The binder covers a largely helical patch of the bifunctional AAC/APH protein, where a tryptophan lies among serines and small nonpolar side chains, bordered by loops and charged residues.

Target sequence: MLVYEAGPITVRELEEKDEWSLASWLSNPDVLQYYGGRDHPHDVERVREHFYVDDDETRCIIEYEGKPIGYIQFYLLDEETLGEYGYGGSDSGGRTFATDQFIGKPDYWNRGIGTKLVTSMVDYLVFQRQADRIVMDPQAWNERAIACYEKCGFRKVRLLEKHEQHEGELRDCWIMEYRAERN

Starting design, a 94-residue minibinder: SFIEKLKALLEELIDVFVDEGEEEFEKEIIKVVNSLSEEEKKEFLKEVHERDGEELYEMLESLLKGVNVSEEEKKKIMRSIMRNFLKLYIDLQK

Modelled complex:
Amino acid sequence: MLVYEAGPITVRELEEKDEWSLASWLSNPDVLQYYGGRDHPHDVERVREHFYVDDDETRCIIEYEGKPIGYIQFYLLDEETLGEYGYGGSDSGGRTFATDQFIGKPDYWNRGIGTKLVTSMVDYLVFQRQADRIVMDPQAWNERAIACYEKCGFRKVRLLEKHEQHEGELRDCWIMEYRAERN
Amino acid sequence: SFIEKLKALLEELIDVFVDEGEEEFEKEIIKVVNSLSEEEKKEFLKEVHERDGEELYEMLESLLKGVNVSEEEKKKIMRSIMRNFLKLYIDLQK
């Protein structure tokens, strides 16, 4: 099912056939070093377990000029998850979405596509899904991704030290936040 | 080409699925994977790594076109082949 279109970018929900693309992307060490870890390649069974789950997440394929190139997911945070991101008490109001994404084909990196994707996702979530806030938790060493998100209006708001296991080490993550401004 | 040779080998094995079932078919797929030369392994790695496995996927779709089995059986054939191809790809990364 179509989620949104933005110029050359189409975002659509996962289909059964996409398990092959996901498995191929998540078995490529060049991709895994930034997403999931090179010590955890995915076969089709693992892809089914992790991505074909009946839950509240919206899991999508990113297409560029009609070709599948990557993956994006997002979900509306509930009260418990808001607390895990550090948004409790007076800061818990409104609609906050979390997102996670990657471009699974390295030939498509460093061409401005990541910026177009993040910008289009922000527009979709803010205007079509009524997001007041959008958050991400990139690992702090991933300077290229962080720079991309900053260009798109995200700001670092909290450092979570030793937050995520990656390739045998606990990695620091930045909580990065976009706040919607509706006049 | 490597892809055409691989398709021809797999086409010969479709009858094993039809005649003897999924378990025997997978045993034959494993034999095909284990019989690849070092040059063929390099071509396989190149196809999956550089082209994201796209030509392999298209070959598998082509292989199953016109095969007289149910859609459920086509999915089983496809998954058996793809499971073993991805295992090979992962093993070659070690």

All structures and effects on binding described here are computed predictions rather than measurements. Each mutant makes replacements in the working design, the best binder so far. Residues belong to the binder unless assigned to the target.

## Mutant 1

R79Y, M82E, R83I and Y89I all lie in binder helix 5. Arg79 sits near the like-charged target Arg48, Met82 rests on target Trp20, Arg83 pairs with target Glu45, and Tyr89 meets target Ser27 and Asn28.

With these installed, the design is predicted to be an inferior binder. No reliable bound structure emerges, so the contacts offer no explanation. The starting design is kept.

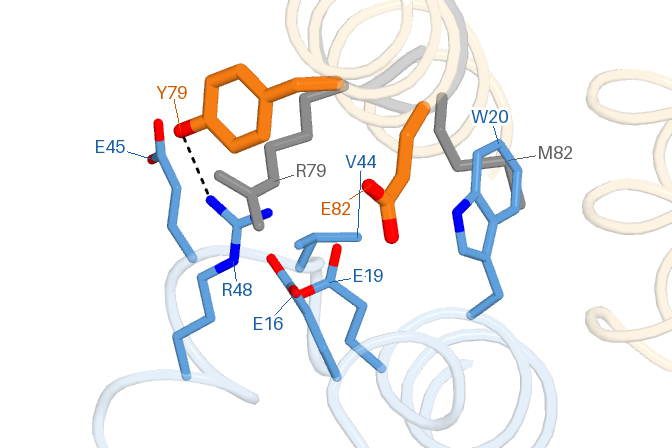
M82E and R79Y near target Trp20 and Arg48, with old side chains gray, new ones orange and target residues blue. Throughout, dashed lines are the polar contacts of just the one model drawn; a bond that most other predictions lack is treated as absent in the text.

## Mutant 2

R51Y in helix 3 joins M78L, R79Y and Q93I in helix 5. The original residues respectively graze target Lys105, lean on target Trp20, approach target Arg48 and touch target Pro29.

This binder should bind less avidly than the working design and is discarded. Its placement is uncertain, and although both mutants so far share R79Y, neither isolates it.

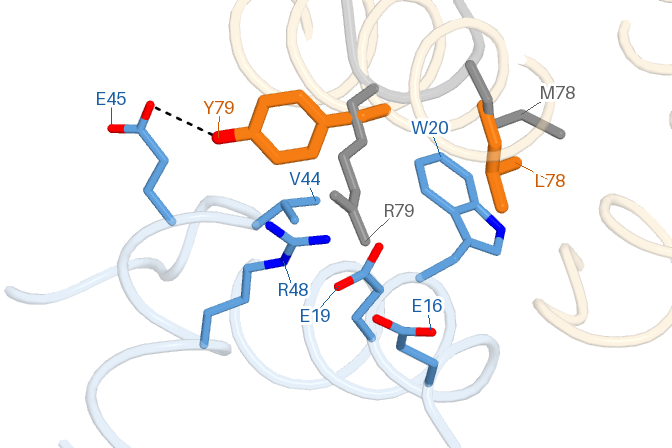
R79Y and M78L near target Trp20 and Arg48.

## Mutant 3

M82Q alone replaces the methionine lying against target Trp20.

The computed outcome is positive for binding, and M82Q is carried forward. Gln82 keeps the tryptophan contact and adds target Val44, while Asp52 gains a salt bridge to target Lys67. Glutamine probably suits this partly polar site because it can pack much as methionine does while ending in a neutral, polar amide.

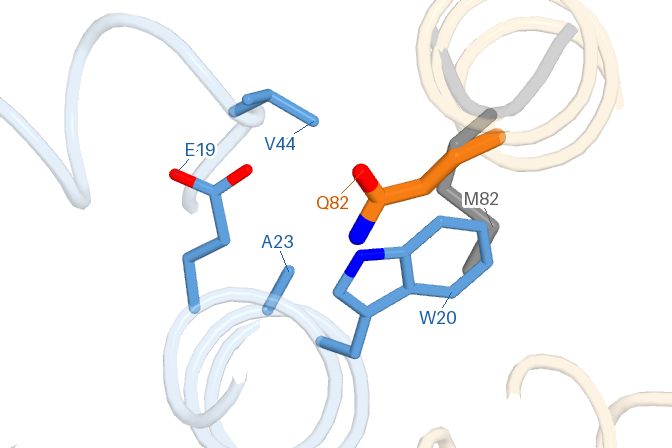
M82Q beside target Trp20 and Val44.

## Mutant 4

D52Y, G53K, E55Y and Q82H come together. Loop residue Asp52 pairs with target Lys67 and Lys105. In helix 4, the Gly53 backbone hydrogen-bonds to target Ser24 and Glu55 brushes target Lys67. Gln82 contacts target Trp20 and Val44.

Compared with the working design, this mutant shows a large predicted loss of affinity and is dropped. It cannot be placed reliably on the target, and no single replacement can be blamed.

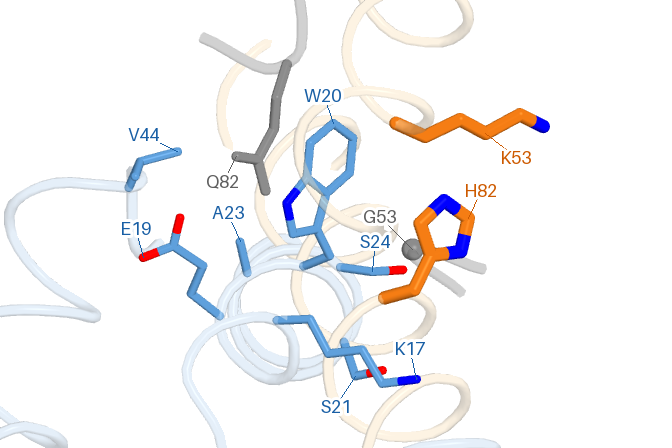
Q82H and G53K, laid onto the earlier design's pose, near target Trp20, Ser24 and Val44.

## Mutant 5

K75H and Q93V alter opposite ends of helix 5. Lys75 forms a salt bridge with target Glu16, while Gln93 hydrogen-bonds to the backbone of target Ser27 and touches target Pro29.

With both installed, the binder is expected to prove far inferior, so neither is kept. His75 scarcely reaches the glutamate, and Val93 retains only the proline contact. Losing polar anchors at both ends may be responsible, though their shares cannot be separated.

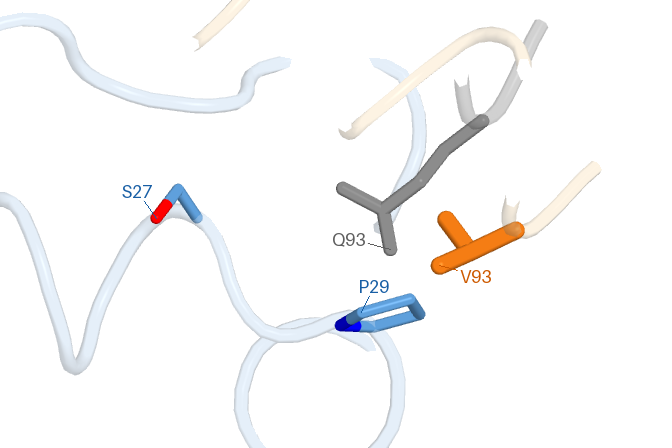
Q93V beside target Ser27 and Pro29.

## Mutant 6

D52G removes the loop side chain that pairs with target Lys67 and Lys105.

This binder should bind more avidly, and it becomes the working design. Gly52 makes little contact itself, but target Lys105 now engages the Arg51 backbone and Glu54, which also hydrogen-bonds to target Ser21. A more flexible loop plausibly lets these neighbors settle, outweighing the lost salt bridges.

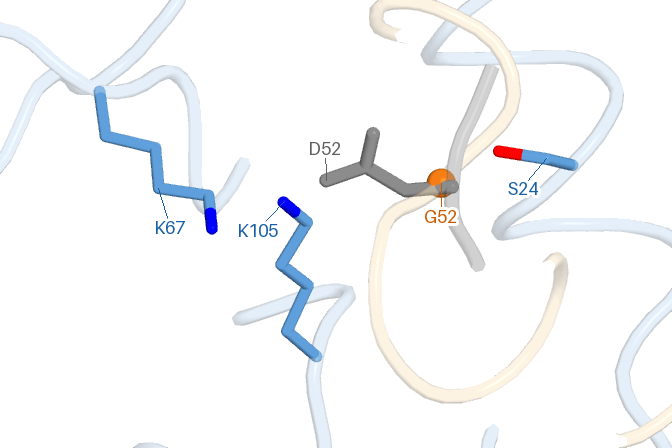
D52G near target Ser24, Lys67 and Lys105.

## Mutant 7

L56F enlarges a helix 4 leucine that rests against target Trp20.

The computed result is strongly negative for binding, so leucine stays. Phe56 still meets the tryptophan, but the hydrogen bonds from Gly53 to target Ser24 and from Glu54 to target Ser21 disappear. The bulkier ring may nudge the helix out of position.

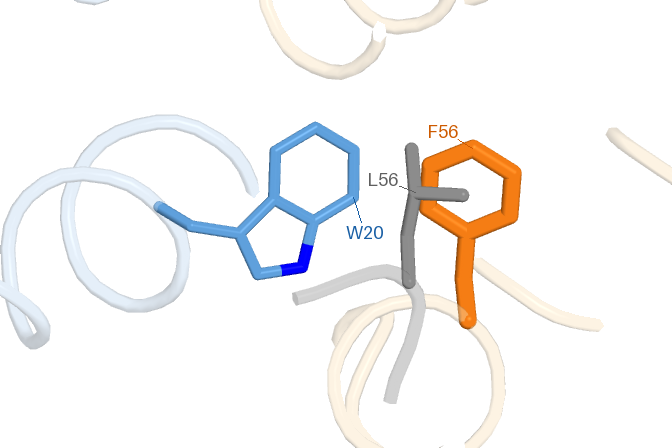
L56F against target Trp20.

## Mutant 8

L86I changes the branching of a helix 5 side chain that contacts target Ala23 and Asp43.

Relative to the working design, predicted affinity is essentially unchanged, and the replacement is not adopted. Ile86 touches target Ala23, Ser24 and Val44, apparently trading one packing arrangement for a comparable one.

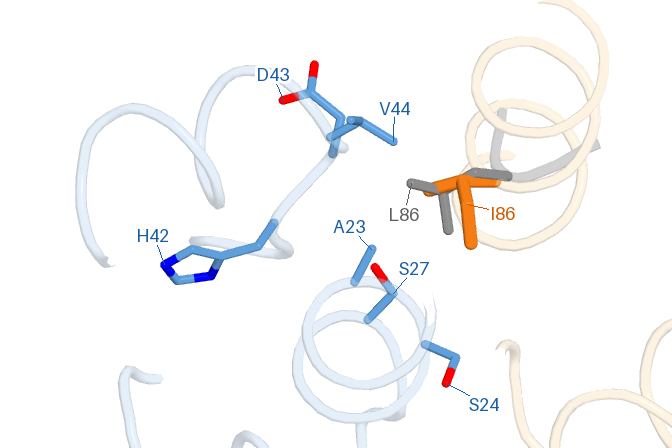
L86I among target Ala23, Ser24, Asp43 and Val44.

## Mutant 9

R83Q neutralizes a helix 5 arginine that has no persistent target contact in the working design.

With R83Q installed, the binder is predicted to be much poorer, so arginine remains. Gln83 only grazes target Val44, while Glu54 and Leu60 lose contacts elsewhere. The local contacts do not explain the size of this effect.

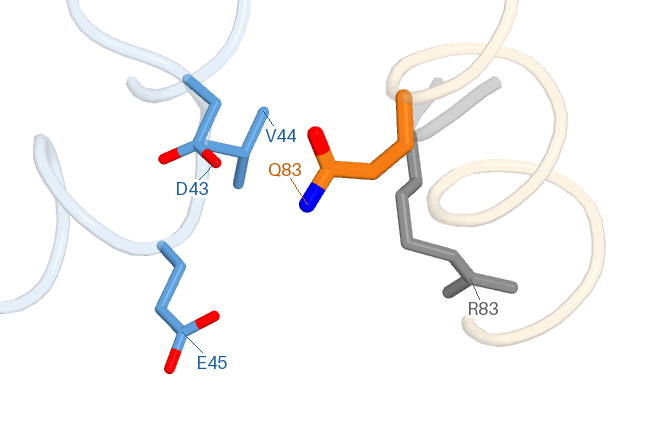
R83Q near target Asp43, Val44 and Glu45.

## Mutant 10

K31R exchanges one positive side chain for another in helix 2, away from the interface.

This binder should bind about as avidly as the working design, which is retained. Arg31 likewise finds no lasting partner on the target, probably explaining the tolerance. The salt bridge from Lys75 to target Glu16 also vanishes, suggesting that it is dispensable.

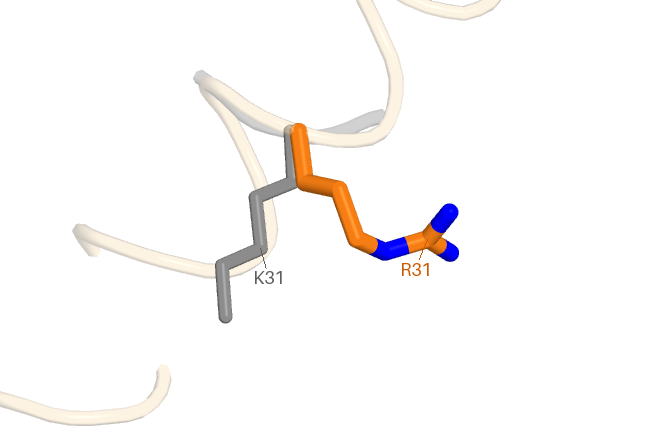
K31R, with no target residue close enough to draw.

## Mutant 11

H49Q, E54F, L60S and I90V span helices 3 to 5. His49 brushes target Asn28; Glu54 engages target Ser21, Pro68 and Lys105; Leu60 lies on target Trp20; and Ile90 meets target Ser27 and Pro41.

The computed outcome favors binding, and all four enter the working design. Gln49 remains peripheral, Phe54 keeps only target Pro68, Ser60 nearly releases the tryptophan, and Val90 touches target Ser27 and Asp43. Meanwhile, Gln82 gains hydrogen bonds to target Glu19 and Arg48. This fuller use of its amide may explain the gain, which cannot be credited to any one replacement.

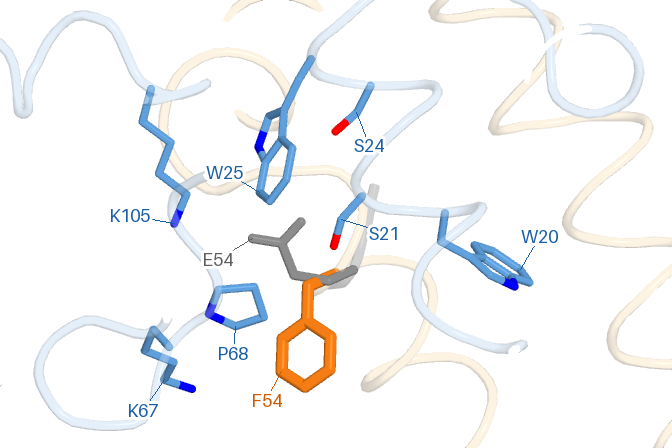
E54F near target Ser21, Pro68 and Lys105.

## Mutant 12

Q82L and V90M change helix 5. Gln82 hydrogen-bonds to target Glu19 and Arg48 while contacting target Trp20 and Val44; Val90 meets target Ser27 and Asp43.

Against the working design, the pair shows a large loss of modelled affinity and is rejected. Leu82 retains only the tryptophan, while Met90 extends to target Pro41 and His42. Leucine's side chain cannot hydrogen-bond, a likely cost, although methionine's bulk may also contribute.

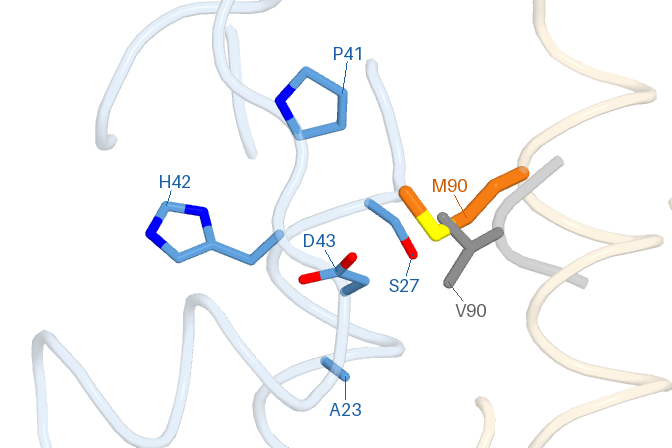
V90M beside target Ser27, Pro41, His42 and Asp43.

## Mutant 13

G53F adds an aromatic side chain to the helix 4 glycine whose backbone bonds to target Ser24.

With G53F installed, the design is expected to be a far inferior binder, so glycine stays. Phe53 preserves that bond and presses against target Trp20 and Ser24, but Gln82 loses its bond to target Arg48, and Leu86 leaves target Trp20 and Val44. The ring probably crowds a closely fitted interface.

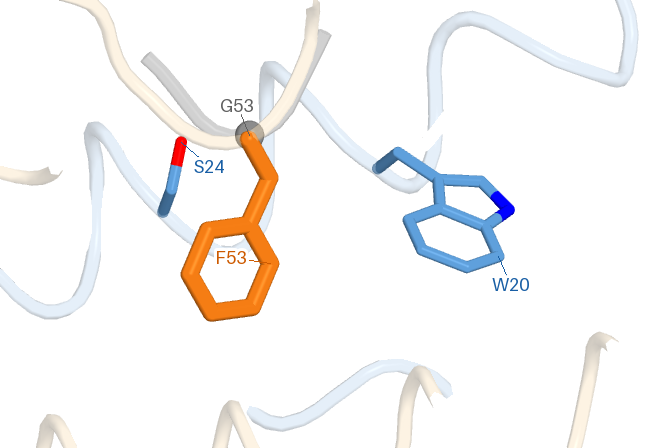
G53F against target Trp20 and Ser24.

## Mutant 14

E50D, F54P, Q82M and V90I are combined. Glu50 in helix 3 lies near the like-charged target Asp107, and Phe54 rests on target Pro68. Gln82 engages target Glu19, Trp20, Val44 and Arg48, while Val90 touches target Ser27 and Asp43.

This binder should bind less avidly than the working design and is set aside. It docks differently: Asp50 and Pro54 lack stable contacts, Met82 keeps only the tryptophan, and Ile90 adds target Pro41. The missing amide may again matter, but the rearrangement obscures individual effects.

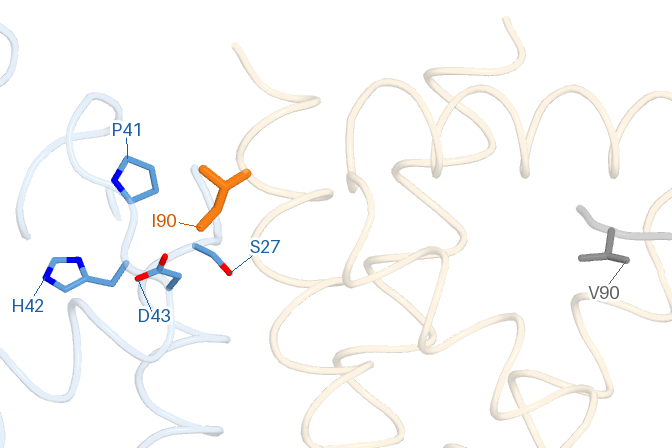
V90I near target Ser27, Pro41 and Asp43, with the old binder laid onto the new pose.

## Mutant 15

F54D replaces the helix 4 ring on target Pro68, and L86I the helix 5 leucine on target Trp20 and Val44.

Compared with the working design, this mutant shows a predicted gain in affinity, and both replacements are kept. Asp54 holds the proline contact and adds a salt bridge to target Lys105, while Ile86 keeps leucine's partners. The charge pair is a plausible cause, since L86I alone is neutral in an earlier design, but neither replacement is isolated in this background.

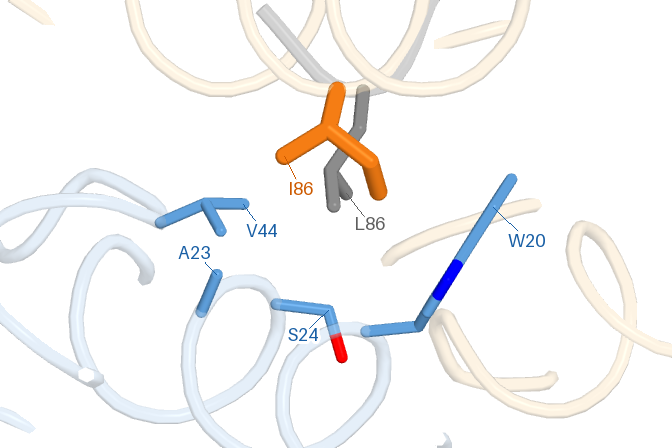
L86I beside target Trp20 and Val44.

## What the target favors

The best design overall carries H49Q, D52G, E54D, L60S, M82Q, L86I and I90V. It is predicted to bind far better than the starting design, with a confidently modelled interface.

Final sequence: SFIEKLKALLEELIDVFVDEGEEEFEKEIIKVVNSLSEEEKKEFLKEVQERGGDELYEMSESLLKGVNVSEEEKKKIMRSIQRNFIKLYVDLQK

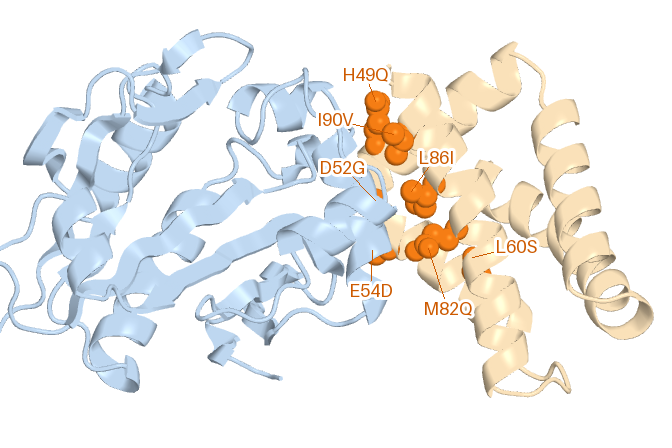
The final complex, with the target pale blue, the binder pale orange and side chains that differ from the start as orange spheres.

The predictions favor surrounding target Trp20 with Leu56, Tyr57, Gln82 and a branched aliphatic residue at position 86. Glutamine suits position 82 apparently because it combines packing with hydrogen bonds to target Glu19 and Arg48. Glycine is favored at positions 52 and 53, where flexibility and close backbone approach seem to matter.

Around this center, acidic Asp54 and Glu55 pair with target Lys105 and Lys67 respectively, and basic Arg79 with target Glu16 and Glu19. Tyr89 hydrogen-bonds to target Ser24, while compact Val90 and polar Gln93 meet target Ser27.

The predictions argue against bulky rings at positions 53 and 56 and against exchanging Arg83 for glutamine. Nonpolar replacements at positions 82 and 93 also look unfavorable, although that evidence comes only from combined changes.